User: Which surface of TsaE, a tRNA threonylcarbamoyladenosine biosynthesis protein from Alphaproteobacteria, does this minibinder cover?

Target: METWGASELAGEAETAAAARRLAPLLRPGDCLLLSGEIGAGKSTFARALIRAALGDEEAEVPSPTFTLVQPYAAPVAEIWHADLYRLGDPGEVAELGLWEALEDGAICLIEWPERLEGSTPVGALHLHLQAGEHAHRLALSGPQAWRDRLEAAFDPV

Starting binder: MREIDLSALEKATDQEEVIEQMERLKLAMRERLDELEEEDPEHAELYAAYRREFEFAAPAYLSLAREGSARKIRTAKSQFIIMMRRMLRALFQ

Advisor: Its third and fourth helices cover a target loop containing F66 and T67, strands carrying V69 and W80, and an acidic helical stretch from E95 to D104. Every structure and binding verdict here comes from computation rather than experiment.

User: What happens with Y to R at position 50, F to Y at 56, R to M at 71 and R to K at 86?

Advisor: Predicted binding is far weaker. In the parent sequence, Y50 and F56 in helix 3 rest against the target's loop and strand, while R71 and R86 in helix 4 form salt bridges. The mutant has no reliable modelled placement, so the cause is unclear. The parent sequence stays.

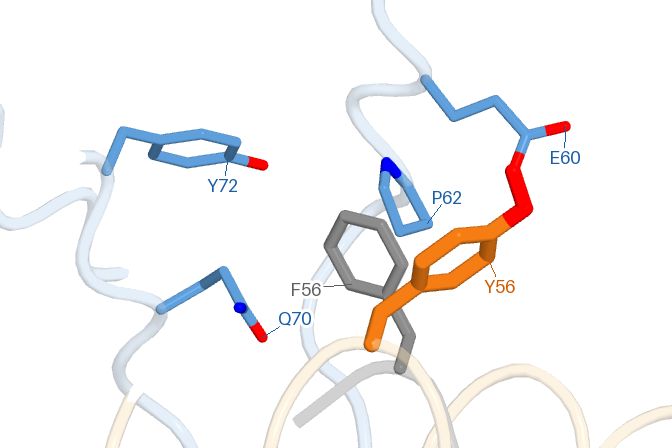
F to Y at position 56 near target E60, P62, Q70 and Y72, with the old side chain gray, the new orange and the target blue. Here and below, any dashes link polar atoms that lie close in one sampled model; the description keeps to bonds found in a majority of the models.

User: And H to N at position 43 with E to Q at 67?

Advisor: Predicted affinity is essentially unchanged, and neither change is kept. Loop position 43 stays clear of the target. Q67, in helix 3, gains a hydrogen bond to target E78, but binder K72 and R86 lose salt bridges, perhaps offsetting it.

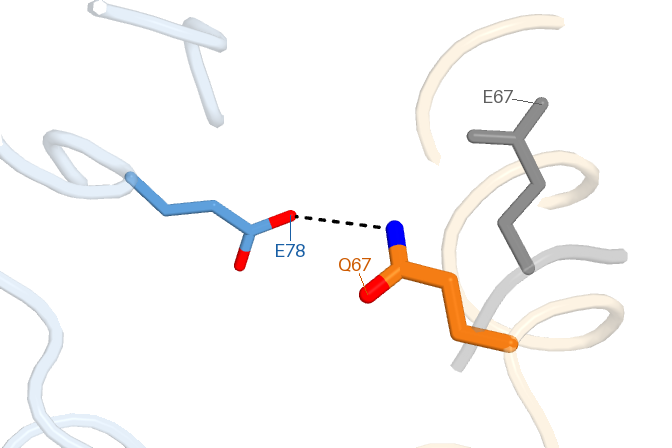
E to Q at position 67, with target E78.

User: What about F to V at position 56 and R to M at 86?

Advisor: This mutant underperforms in silico and is dropped. F56 lies against target E60, P62, Q70 and Y72, whereas the smaller valine reaches only P62 and Y72. M86 still touches target L68 but loses the backbone hydrogen bond and the salt bridge to E92. Either change could be responsible.

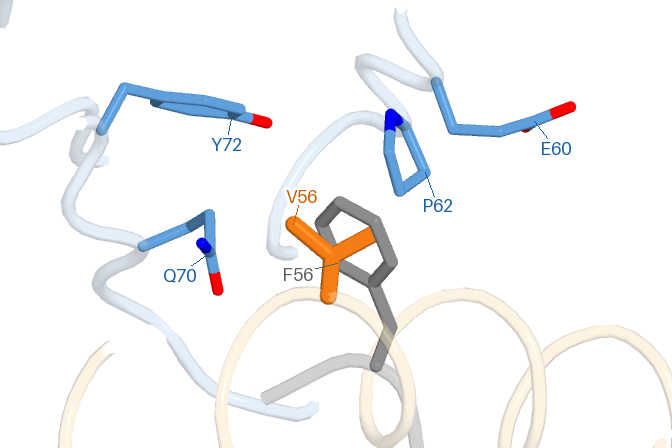
F to V at position 56, with target E60, P62, Q70 and Y72.

User: How do F to W at position 56 and T to N at 75 fare?

Advisor: Predicted affinity decreases, so the parent sequence stands. Tryptophan, although larger, loses contact with target Y72, suggesting that shape matters here. N75, in helix 4, touches target W80 as threonine does, while binder R71 loses its salt bridge to target E103.

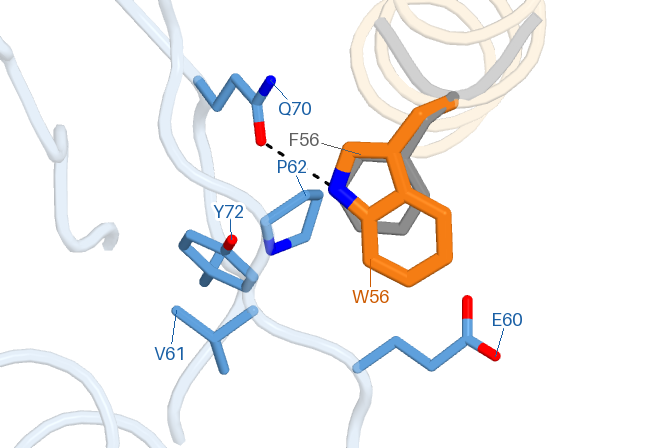
F to W at position 56, with target E60, P62, Q70 and Y72.

User: What does R to K at position 86 do alone?

Advisor: Predicted binding is stronger, and this becomes the parent sequence. Lysine preserves arginine's contacts, including the salt bridge to target E92, and also reaches target F66. Binder M83 and M87 meet that ring too, so the slimmer side chain may let helix 4 settle around it.

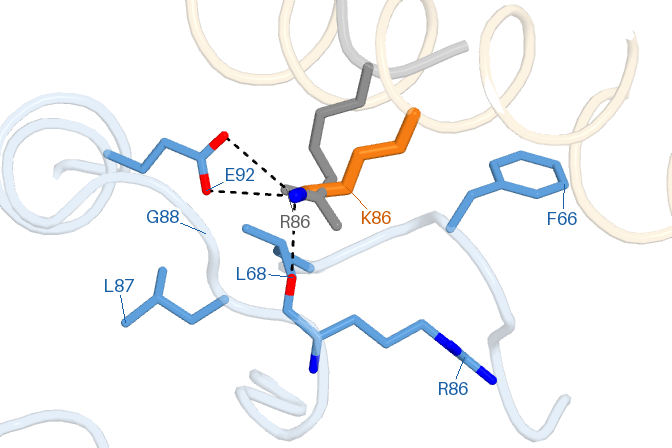
R to K at position 86, with target F66, L68 and E92.

User: And A to S at position 57 with Q to L at 79?

Advisor: The pair outperforms the parent sequence in silico, and both changes carry forward. In helix 3, A57 only grazes target T67 and Q70, whereas serine hydrogen-bonds to both. In helix 4, leucine trades glutamine's hydrogen bond to the target L96 backbone for nonpolar contact with that residue, while still touching V69. Both suit their surroundings, and their contributions cannot be separated.

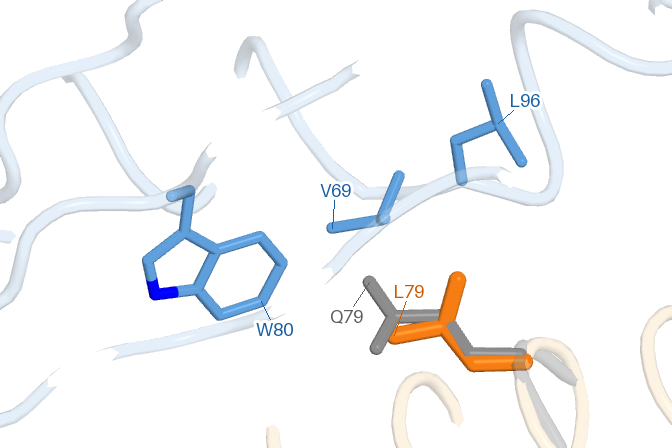
Q to L at position 79, with target V69, W80 and L96.

User: What follows from L to Q at position 79 and I to A at 82?

Advisor: Predicted affinity decreases sharply, and both are discarded. Glutamine regains its backbone hydrogen bond but leaves target V69. One turn along helix 4, alanine loses isoleucine's contact with target L68. Thinner hydrophobic packing is a plausible cause.

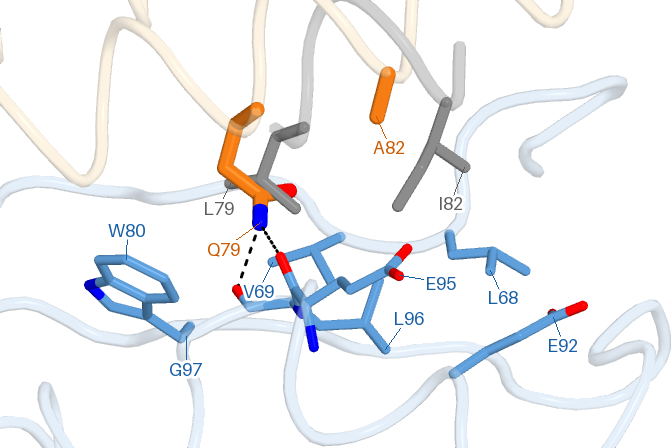
L to Q at position 79 and I to A at 82, with target L68, V69 and L96.

User: What about S to K at position 69, R to S at 71, T to A at 75 and K to G at 86?

Advisor: Predicted affinity increases, and all four enter the parent sequence. From the binder's loop, K69 makes a new salt bridge to target D104, while S71 gives up arginine's bridges to E103 and D104 but still touches E100. A75 stays against target W80. G86 sheds lysine's interactions and just brushes target F66, which binder A90 now meets. No single change can take the credit, but the salt bridge to target E92 appears dispensable.

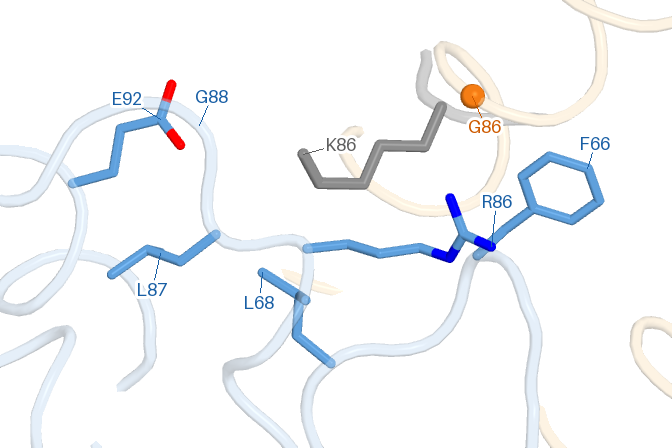
K to G at position 86, with target F66, L68 and E92.

User: And F to L at position 56 with L to E at 64?

Advisor: Predicted binding is much weaker, so neither is retained. L56 gains a backbone hydrogen bond to target Q70 but loses E60 and Y72. At position 64 in helix 3, glutamate replaces a hydrophobic neighbour of target W80 and brings negative charge near target E78, which probably repels it.

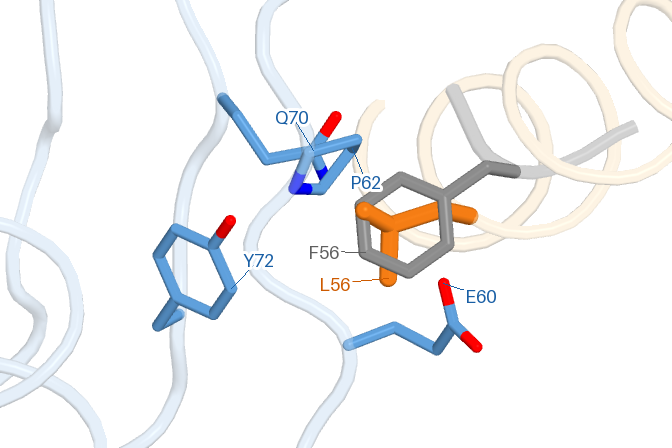
F to L at position 56, with target E60, P62, Q70 and Y72.

User: How about E to K at position 53, L to I at 64, R to I at 74 and A to F at 90?

Advisor: The mutant underperforms in silico and is set aside. E53, in helix 3, accepts hydrogen bonds from the backbone of target T65, F66 and T67. Lysine cannot do that and touches only F66, a likely cost. I64 adds contact with target P71, while in helix 4, I74 and F90 lose their predecessors' contacts with target E100 and F66, respectively.

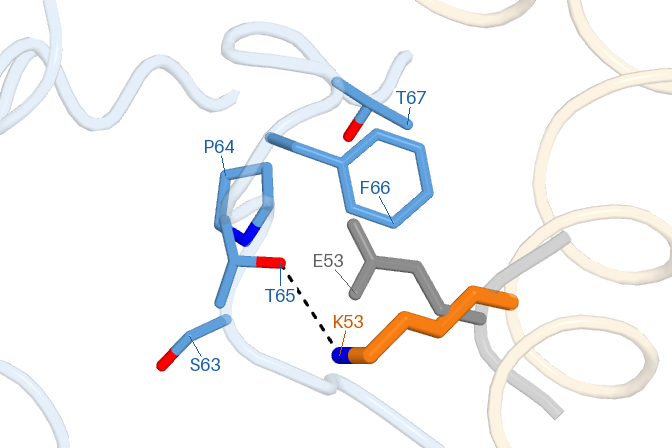
E to K at position 53, with target P64, T65, F66 and T67.

User: What of E to Q at position 53, A to Y at 60, K to E at 69 and R to G at 74?

Advisor: There is a large decrease in predicted affinity, and the parent sequence stays. Q53 keeps some hydrogen bonds but loses those to the backbone of target F66 and T67. E69 loses the salt bridge, as expected for an acid replacing the partner of target D104. Y60, in helix 3, touches target P71 as alanine does, and G74 loses only a faint contact.

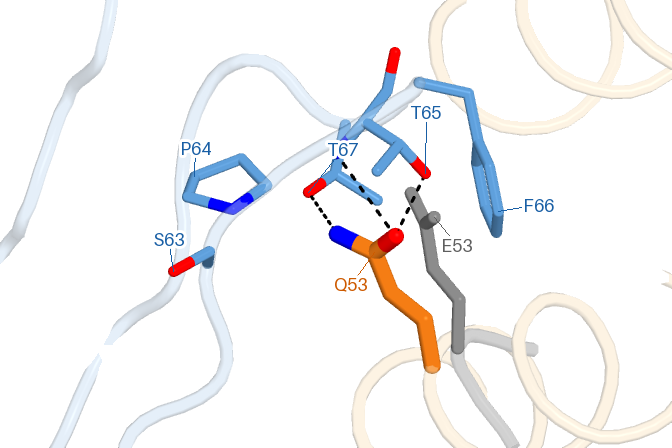
E to Q at position 53, with target P64, T65, F66 and T67.

User: What does A to V at position 75 do?

Advisor: Predicted binding is weaker, so alanine stays. Valine keeps target W80 and adds G97, but binder S57, K69 and S71 each lose an interaction. The branched side chain may crowd this spot and shift the binder.

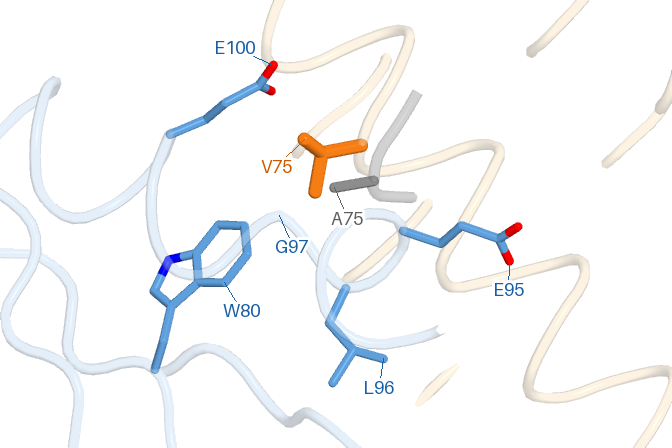
A to V at position 75, with target W80 and G97.

User: And L to K at position 64 with A to Y at 75?

Advisor: These underperform by a wide margin in silico and are not kept. K64 gains a salt bridge to target E78 but leaves W80. Y75 extends to target G97 and E100, while binder S57, A60 and K69 lose interactions, again consistent with crowding.

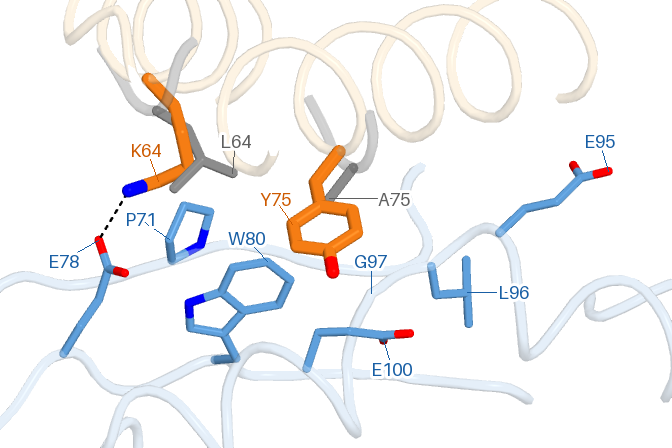
L to K at position 64 and A to Y at 75, with target E78, W80, G97 and E100.

User: How do E to Y at position 53 and E to L at 67 compare?

Advisor: Predicted affinity decreases steeply, leaving the parent sequence in place. Tyrosine touches target T65 and F66 but makes none of glutamate's hydrogen bonds. L67 removes a like charge beside target E78, yet any relief is apparently outweighed.

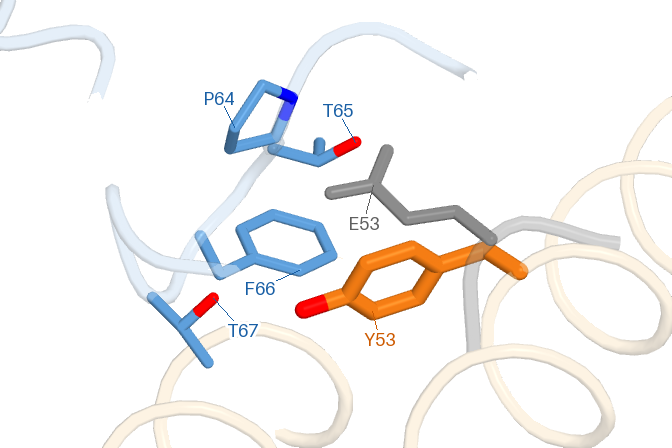
E to Y at position 53, with target P64, T65, F66 and T67.

User: What about F to L at position 54, Y to D at 61, K to P at 69 and R to E at 89?

Advisor: Predicted binding is far weaker, and none is adopted. In helix 3, Y61 hydrogen-bonds to the target V69 backbone and lies against P71, and the short aspartate does neither. P69 loses the salt bridge to target D104. Positions 54 and 89, in helices 3 and 4, have no lasting target contact either way, so contacts cannot explain their roles.

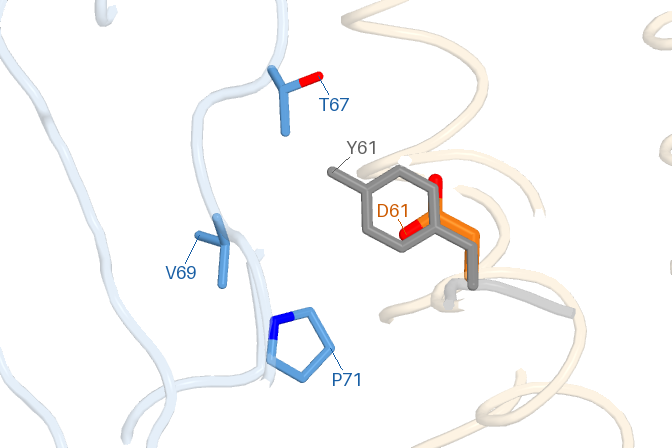
Y to D at position 61, with target T67, V69 and P71.

User: Which design comes out best?

Advisor: The one with S57, K69, S71, A75, L79 and G86 far outperforms the starting binder in silico, with a confidently modelled interface.

Final binder: MREIDLSALEKATDQEEVIEQMERLKLAMRERLDELEEEDPEHAELYAAYRREFEFSAPAYLSLAREGKASKIRAAKSLFIIMMRGMLRALFQ

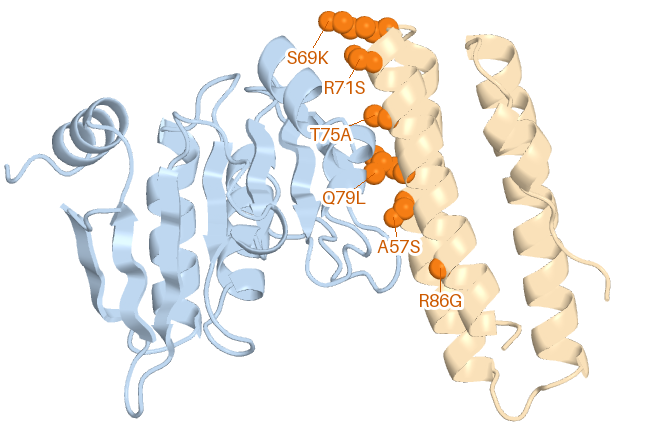
The final complex, with the target pale blue, the binder pale orange and side chains differing from the start as orange spheres.

User: What does this target want from a binder?

Advisor: In helix 3, the predictions favor glutamate at 53 to hydrogen-bond with the target's loop backbone, phenylalanine at 56 against target P62 and Y72, serine at 57 for target T67 and Q70, and tyrosine at 61 along the strand. They favor hydrophobic L64, L79 and I82 over the target's W80, V69, L96 and L68, a small residue at 75, and a positive charge at 69 near target D104. Binder Y50, M87 and A90 surround target F66.

They disfavor replacing binder E53 or F56, putting charge at 64, and adding bulk at 75. Only the changes to lysine at 86 and valine at 75 appear alone, so the other preferences are inferred from combined changes.